# Designing a minibinder for an archaeal 4-hydroxybenzoyl-CoA thioesterase

The target is 4-hydroxybenzoyl-CoA thioesterase from a Euryarchaeota archaeon.

Target sequence: MAWMPDDKVDKLELQVRYADIDSYGHVNNAVYLSYFELARIEFLKKHLPKDSVEKLGIVVARVEVDYLSEIKLGDHVMCETWISSVGRTSIVFSSLLRKNDIVAARGKITMVHVNQHGRPEPLPGYYRDLVAQVPPIT

Starting binder sequence: GPRTYRKRFVTVTVEGNRLRIDFAPEALRLASRALAPLLRDPEASRLAPAATRSPAEAEEALRVLEDYVERVSS

Predicted starting complex, target first:
Amino acid sequence: MAWMPDDKVDKLELQVRYADIDSYGHVNNAVYLSYFELARIEFLKKHLPKDSVEKLGIVVARVEVDYLSEIKLGDHVMCETWISSVGRTSIVFSSLLRKNDIVAARGKITMVHVNQHGRPEPLPGYYRDLVAQVPPIT
Amino acid sequence: GPRTYRKRFVTVTVEGNRLRIDFAPEALRLASRALAPLLRDPEASRLAPAATRSPAEAEEALRVLEDYVERVSS
Repeated sequence: MAWMPDDKVDKLELQVRYADIDSYGHVNNAVYLSYFELARIEFLKKHLPKDSVEKLGIVVARVEVDYLSEIKLGDHVMCETWISSVGRTSIVFSSLLRKNDIVAARGKITMVHVNQHGRPEPLPGYYRDLVAQVPPIT
Repeated sequence: GPRTYRKRFVTVTVEGNRLRIDFAPEALRLASRALAPLLRDPEASRLAPAATRSPAEAEEALRVLEDYVERVSS
């Protein structure tokens, strides 16, 4: 049996708030980034020791988003998040933002581990163990 | 084709429904500061167009994003 996805893909149900809605009646595109961030933080809390999350110096180096469908007040929103790759100093968080069964957005956030001077340094090795082998079907 | 907006520490690329933001390596410690205000400012929130937005709304979203990035990168 091939490896199957399990605890390496997180799901977070998100509440769409009235403040998230722009004058066109849809969730503002920038708010999608905050949904991805919330899901990333929850991923880290679940998969890392509590003290490690606060000490982890990772910063965003790249944001990539495909906006596929608008989200409205009252939609049921679920964010699926996983680590899709780990390099020497970098880690990529991928997310799917679903409204019901429809993929509304895809996110890919590349982060770099930095020291106190803002310079890249190697990630702890255990991050490679968190890479999802079979990511969600997009 | 793709539209690219370059500032000192940030490059924003928009192509259709796709948004890309790159932070310069020398400014990596500033990267999270650039994103945090986006998460809290609804007027800065009009990013790259969704598939259903008009061209005019798409241009406004790009302008708002560029202004926001410029403010937080300066």

Every structure and effect described here comes from computational prediction rather than measurement.

## The binder's helices and the edge of the target's sheet

The first step changes binder Ala31 to Ser and Arg40 to Tyr. Ala31, in the first helix, only grazes target Val60, and Arg40 makes no lasting contact. The pair is predicted to be helpful, and this becomes the parent sequence, the best design so far and the basis for further steps. Ser31 rests against target Val60 and hydrogen bonds to its backbone, while Tyr40 stays out of the interface. A small hydroxyl suits an exposed strand edge, so serine is the likelier contributor, though it is not tested alone.

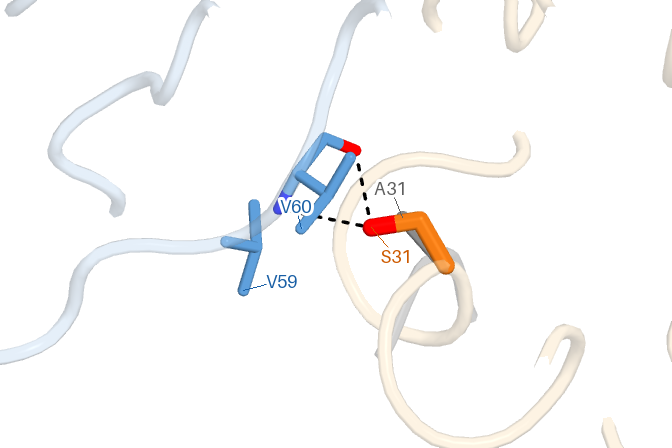
Binder Ala31 to Ser beside target Val59 and Val60, with the old side chain gray, the new one orange and target residues blue. Each close-up shows one of several predicted models, with close polar atoms joined by dashes; the text goes by what most predictions agree on, which may be fewer bonds.

Next come Asn17 to Pro, Phe23 to Pro, Glu43 to Arg and Arg46 to Leu. Asn17 and Phe23 make backbone hydrogen bonds with target Tyr67 and Ala61, respectively, and Phe23 also lies against target Val60 and Ala61. Arg46 touches target Tyr24, and Glu43 has no regular partner. The variant is expected to be a much weaker binder, and no reliable pose emerges. Proline lacks an amide hydrogen, so placing it at both ends of the paired strand plausibly breaks the pairing.

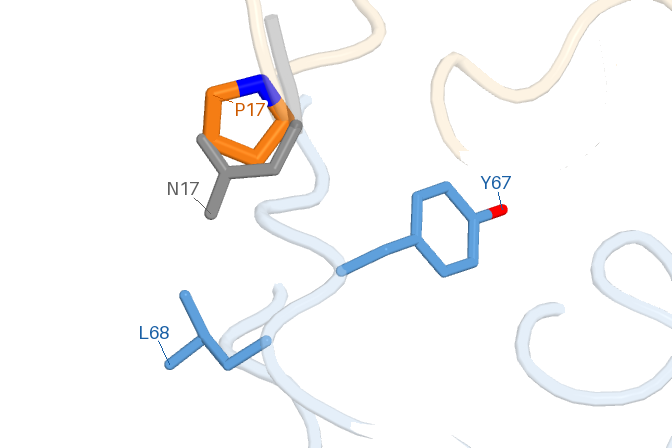
Binder Asn17 to Pro near target Tyr67 and Leu68.

The third step combines Arg29 to Pro, Ser32 to Asn, Pro37 to Leu and Ala48 to Leu. Arg29 touches target Gly118, Ser32 brushes target Val59 and Val60, Pro37 has no partner, and the Ala48 backbone hydrogen bonds to target Asn29. Together they are predicted to be helpful, and all four enter the parent sequence. Asn32 reaches the backbone of target Ile58 and Val60 with hydrogen bonds, Leu48 settles on target Ala30, Pro29 keeps the glycine contact, and Leu37 makes none. Both the added polar bonds and the new nonpolar contact could contribute.

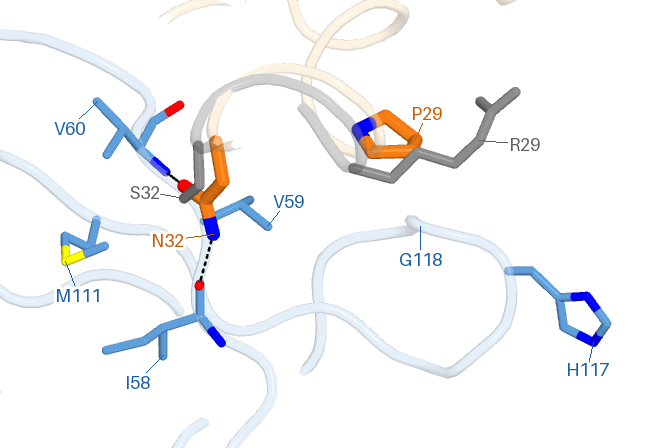
Binder Ser32 to Asn and Arg29 to Pro, with target Ile58, Val59, Val60, Met111, His117 and Gly118.

## The paired strand

Binder Ile21 to Ser comes alone, at a residue whose backbone pairs with target Val63. This is predicted to be very harmful. The backbone bond survives, but binder Phe23 loses its packing against target Ala61, and binder Leu28 loses target Val112. A large hydrophobic side chain here probably supports the strand and its neighbors in a way serine cannot.

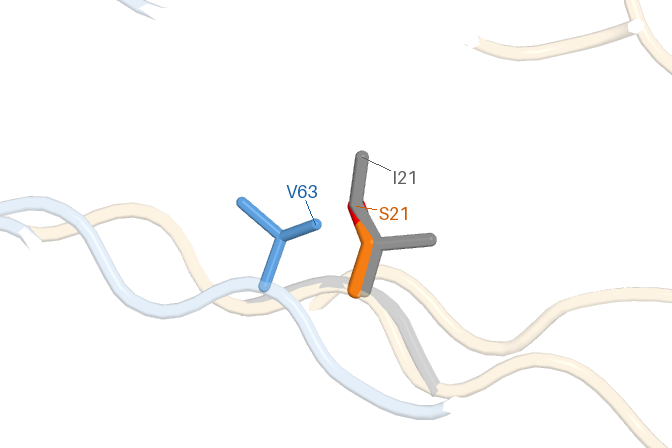
Binder Ile21 to Ser opposite target Val63.

The following step makes Asn17 to Lys, Leu19 to Lys, Arg20 to Glu and Ser45 to Ala. Asn17 and Leu19 both touch target Tyr67, and the Leu19 backbone pairs with target Val65. Arg20 lies across target Arg62 and Glu64, while Ser45 skims target Asn28 and Ala30. A much weaker binder is expected, and the complex cannot be modelled with confidence. Putting a charge in the hydrophobic site of Leu19 is one plausible cause, but the four effects cannot be separated.

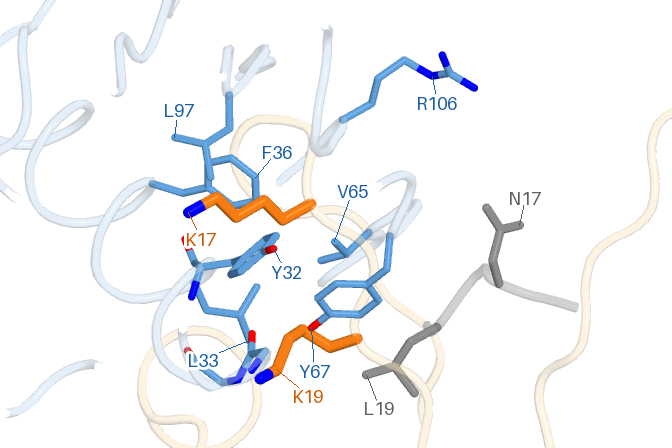
Binder Asn17 to Lys and Leu19 to Lys, laid onto the earlier design's pose, with target residues including Leu33, Phe36, Val65 and Tyr67.

Leu19 to Phe and Phe23 to Ile then swap hydrophobic shapes along the strand, where Leu19 meets target Tyr67 and Phe23 meets target Val60 and Ala61. The prediction is that the swap is harmful. Both backbone pairings persist, but Phe19 loses the tyrosine and Ile23 keeps only the alanine, suggesting that shape matters as well as hydrophobicity.

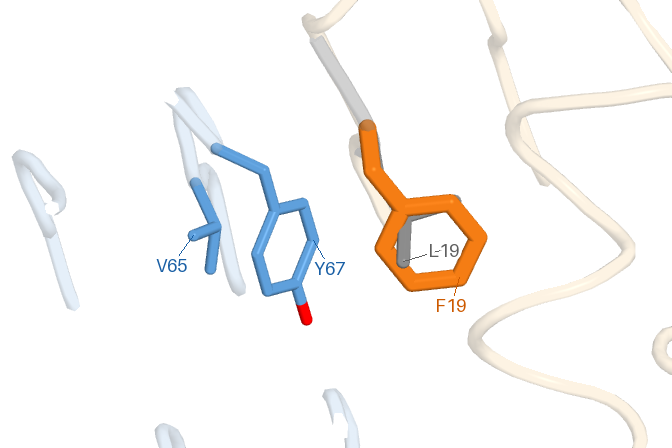
Binder Leu19 to Phe beside target Val65 and Tyr67.

## The helices and their hydrophobic contacts

Binder Ala61 to Leu falls in the third helix, where the alanine has no persistent contact with the target. The result is expected to be a much stronger binder, and it becomes the parent sequence. Leu61 does not reach the target either. Elsewhere, binder Arg18 gains packing with target Asp66 and binder Leu35 with target Val63, while binder Phe23 loses target Val60 and binder Leu39 loses target Leu33. These exchanges hardly explain so large a gain; the leucine may instead steady the binder's own fold.

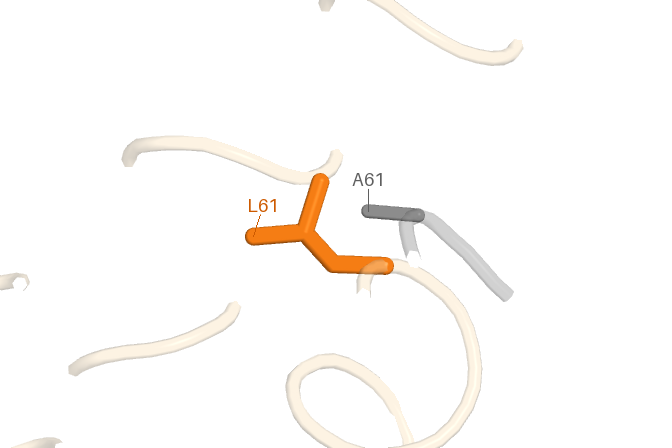
Binder Ala61 to Leu, with no target residue close enough to draw.

The eighth step brings Leu19 to Val, Leu28 to Met, Leu35 to Ala and Ser45 to Pro. Leu19 sits against target Tyr67, Leu28 against target Val59, Ala61 and Val112, and Leu35 against target Val60 and Val63. Ser45 just reaches target Ala30. The set is predicted to be very harmful, and the binder moves on the target. Met28 keeps the leucine's partners and Pro45 finds target Asp22 and Tyr24, but Val19 loses the tyrosine and Ala35 makes only faint contact. Binder Asn32 also loses its bond to target Val60. The shorter side chains at 19 and 35 may leave the interface underfilled.

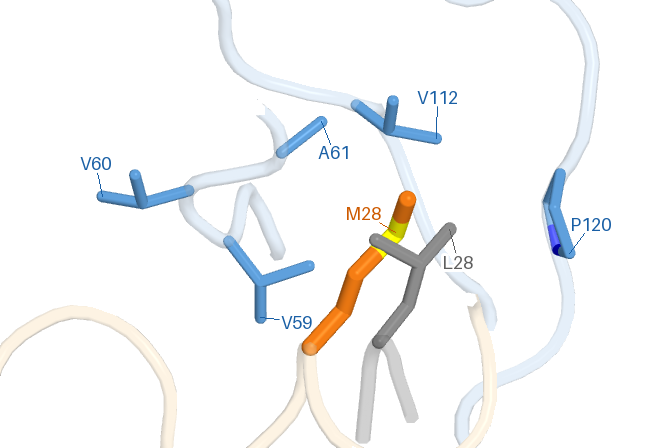
Binder Leu28 to Met among target Val59, Val60, Ala61, Val112 and Pro120.

Leu19 to Phe returns, now with Ser31 to Thr, Leu35 to Lys and Leu48 to Glu. In the parent sequence, Leu19 touches target Tyr67, Ser31 and Leu35 both engage target Val60, and Leu48 covers target Ala30 and Leu33. This variant is expected to be a far weaker binder, and it docks differently. Phe19 does reach the tyrosine here, but Thr31 and Glu48 disengage and Lys35 only skims the surface. Charged side chains are probably poor matches for these nonpolar patches.

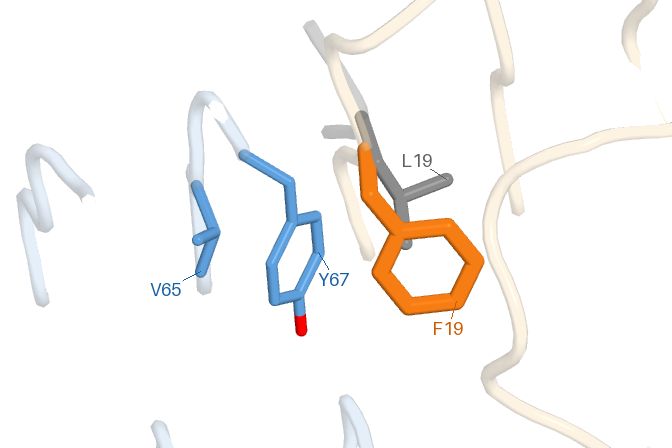
Binder Leu19 to Phe with target Val65 and Tyr67.

Another step joins Asp22 to Ser, Leu28 to Ala, Leu35 to Ile and Ser45 to Gln. Binder Asp22 forms a salt bridge with target Arg62, the leucines cover the target's valine-rich strand, and Ser45 is marginal. The combination is predicted to be strongly harmful. Ile35 keeps its contacts and Gln45 leans on target Ala30, but Ser22 cannot make the salt bridge and Ala28 scarcely reaches the target. Those two losses are the likeliest causes.

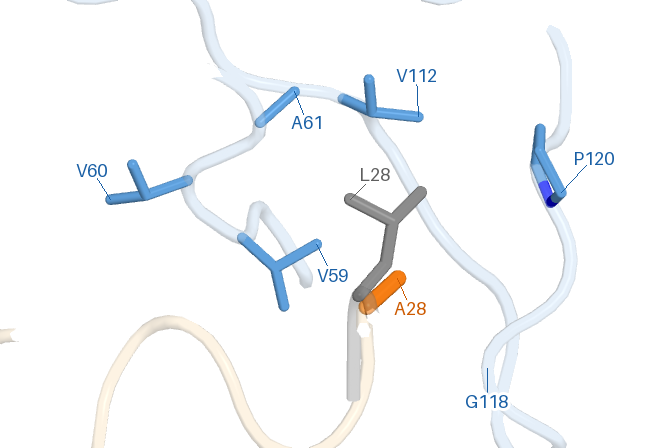
Binder Leu28 to Ala, with target Val59, Val60, Ala61, Val112, Gly118 and Pro120.

Leu19 to Ile then accompanies Leu38 to Gly, Leu39 to Gln and Ser45 to Pro. Leu19 contacts target Tyr67, Leu39 lies on target Ala30 and Val31, and Leu38 and Ser45 graze that same alanine. The expectation is a weaker binder. Ile19 preserves the contacts, Gly38 and Pro45 make none, and Gln39 trades its packing for a hydrogen bond to target Ser34. That bond may not repay the lost hydrophobic contact, and glycine could loosen the helix.

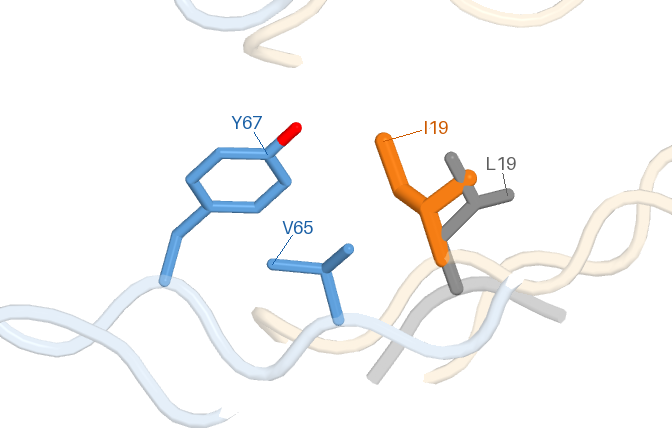
Binder Leu19 to Ile next to target Val65 and Tyr67.

The twelfth step tries Leu28 to Asn, Ser31 to Thr, Leu38 to Phe and Leu48 to Glu. Leu28 and Ser31 meet the target around Val59 and Val60, while Leu48 and, lightly, Leu38 touch target Ala30. These substitutions are predicted to be very harmful. The binder is displaced, and none of the four new residues keeps hold of the target, probably because several anchors go at once.

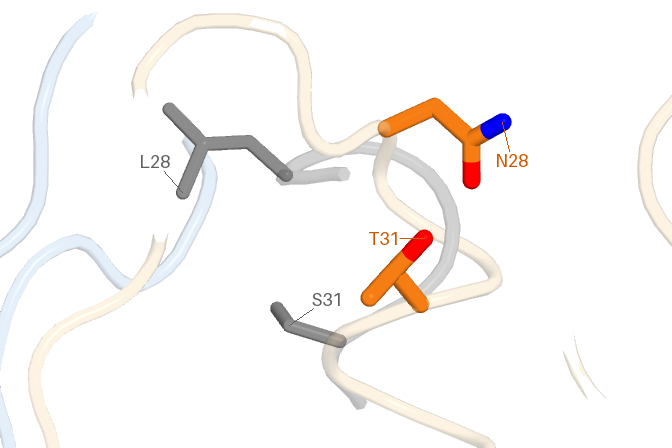
Binder Leu28 to Asn and Ser31 to Thr, with the old binder laid onto the new pose and no target residue close enough to draw.

Leu28 to Asn is then made alone, at the site formed by target Val59, Ala61 and Val112. It is predicted to be harmful, though less so than the preceding combination. Asn28 only brushes these residues, and binder Leu35 loses target Val63. A shorter, polar side chain apparently cannot fill this hydrophobic site.

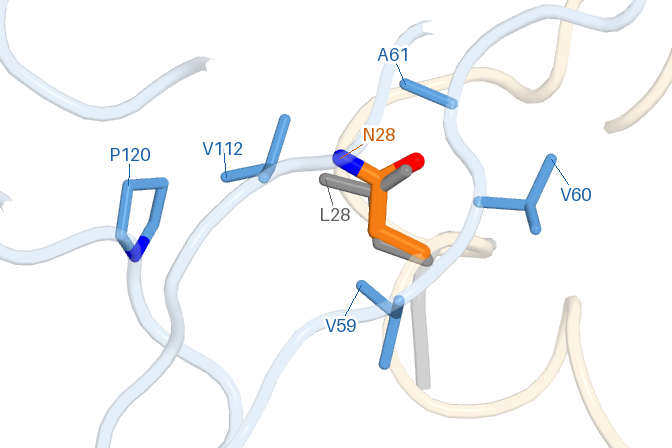
Binder Leu28 to Asn, with target Val59, Val60, Ala61, Val112 and Pro120.

## Around target Arg62 and the neighboring nonpolar surface

Binder Arg20 to Tyr replaces a residue that lies over target Arg62 and Glu64, close to the former's like charge. The substitution is predicted to be harmless but brings no clear gain, so the parent sequence stays. Tyr20 covers the same pair, while a few packing contacts come and go elsewhere. Any relief from repulsion may be offset by lost attraction to the glutamate.

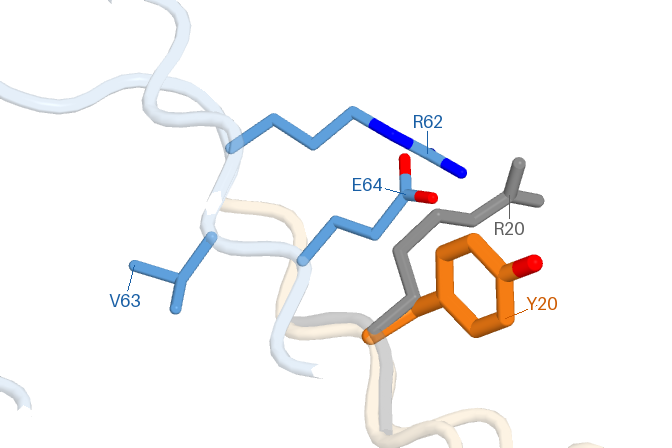
Binder Arg20 to Tyr across from target Arg62, Val63 and Glu64.

Next are Arg6 to Glu, Pro29 to Val, Ser31 to Gly and Leu35 to Val. Arg6 is outside the interface, Pro29 touches target Gly118, Ser31 bonds to target Val60, and Leu35 spans target Val60 and Val63. A markedly weaker binder is expected. Glu6 remains apart and Val29 keeps its contact, but Gly31 loses the hydrogen bond and Val35 falls short of target Val63. Glycine and valine may also destabilize the helix.

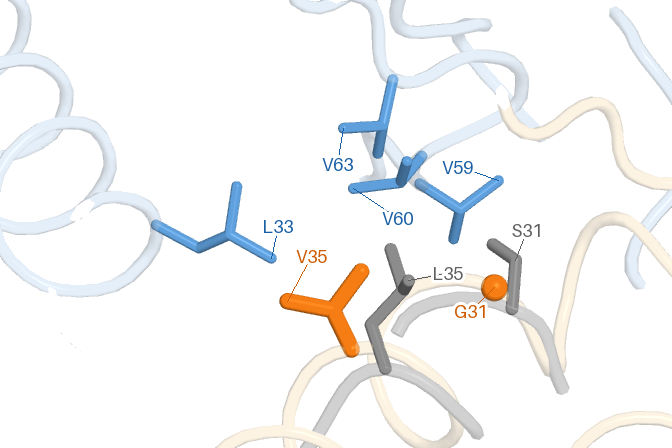
Binder Leu35 to Val and Ser31 to Gly, with target Leu33, Val59, Val60 and Val63.

Ser31 to Gly appears again with Leu19 to Ile, Ile21 to Leu and Glu60 to Ile. Ser31 bonds to target Val60, Leu19 touches target Tyr67, Ile21 pairs with target Val63, and Glu60 has no partner. This step is predicted to be highly harmful. Leu21 adds packing against the valine and Ile60 stays clear, but Ile19 slips off the tyrosine and Gly31 again lacks the bond. The recurring glycine is a suspect, although it is never isolated.

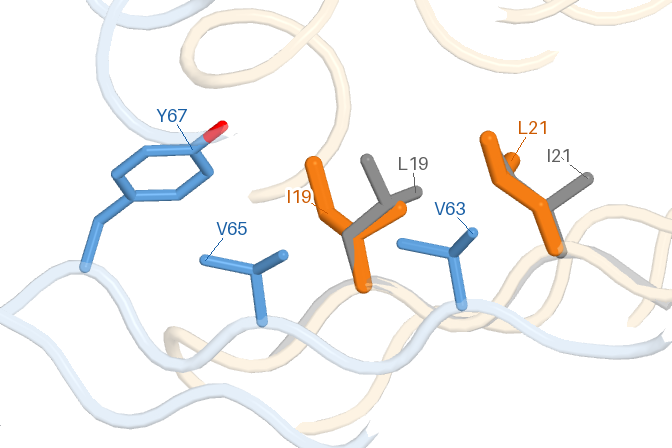
Binder Leu19 to Ile and Ile21 to Leu along target Val63, Val65 and Tyr67.

Arg20 to Asn is paired with Asn32 to His. Arg20 covers target Arg62 and Glu64, and Asn32 bonds to the backbone of target Ile58 and Val60. The variant is expected to be a weaker binder. Asn20 retains the packing, whereas His32 gives up the bonds and only grazes target Glu37. Since position 20 tolerates tyrosine, the loss at 32 seems the likelier cause.

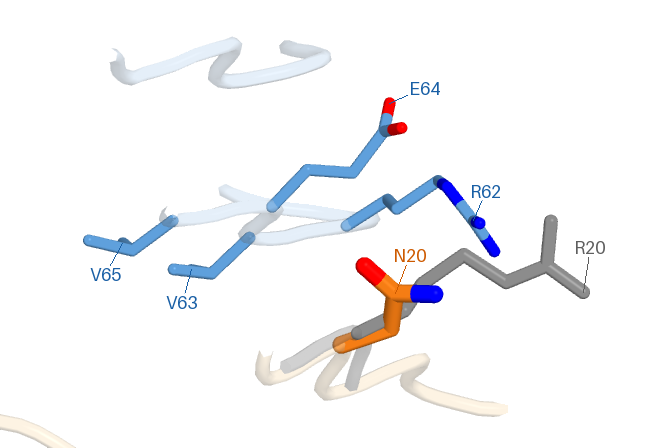
Binder Arg20 to Asn, with target Arg62, Val63, Glu64 and Val65.

Leu39 to Thr and Leu48 to Ala alter two residues on the target's helix, the first touching target Ala30 and Val31 and the second target Ala30 and Leu33. Shortening them is predicted to be harmful. Thr39 is left with glancing contacts and Ala48 keeps only the alanine, so less nonpolar surface is probably buried.

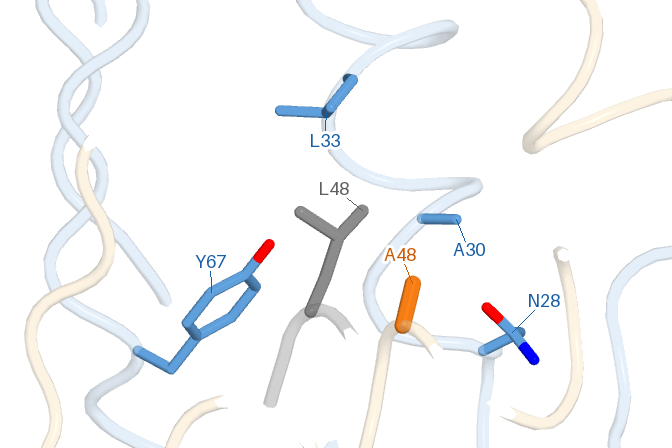
Binder Leu48 to Ala near target Asn28, Ala30, Leu33 and Tyr67.

## The interface as a whole

The best design is the one from the seventh step, carrying Arg29 to Pro, Ala31 to Ser, Ser32 to Asn, Pro37 to Leu, Arg40 to Tyr, Ala48 to Leu and Ala61 to Leu. Its interface is confidently modelled, and it is expected to be a much stronger binder than the starting design.

Final binder sequence: GPRTYRKRFVTVTVEGNRLRIDFAPEALPLSNRALALLLYDPEASRLLPAATRSPAEAEELLRVLEDYVERVSS

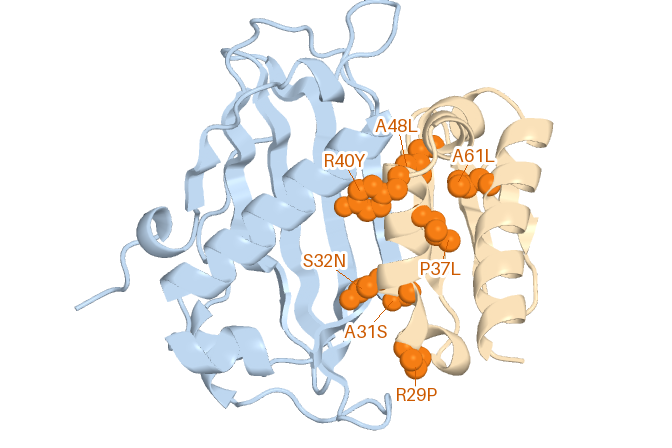
The whole final complex, with the target pale blue, the binder pale orange and side chains that differ from the start as orange spheres.

The predictions favor a binder that extends the target's sheet, pairing binder residues 17, 19, 21 and 23 with target Tyr67, Val65, Val63 and Ala61. The preferred strand keeps Leu19, Ile21 and Phe23 hydrophobic, while Arg18 and Asp22 form salt bridges with target Asp66 and Arg62. Position 20 accepts arginine or tyrosine.

Beside the strand, they favor binder Ser31 and Asn32 as hydrogen bond partners for the target's exposed backbone, with Leu28 against target Val59, Ala61 and Val112 and Leu35 against target Val60 and Val63. Binder Leu39 and Leu48 cover the helix around target Ala30, and binder Leu61 helps from outside the interface.

They disfavor serine at binder position 21 and asparagine at 28. On the weaker evidence of combined substitutions, they also argue against proline in the paired segment, glycine in the first helix, and short or charged replacements for the interface leucines.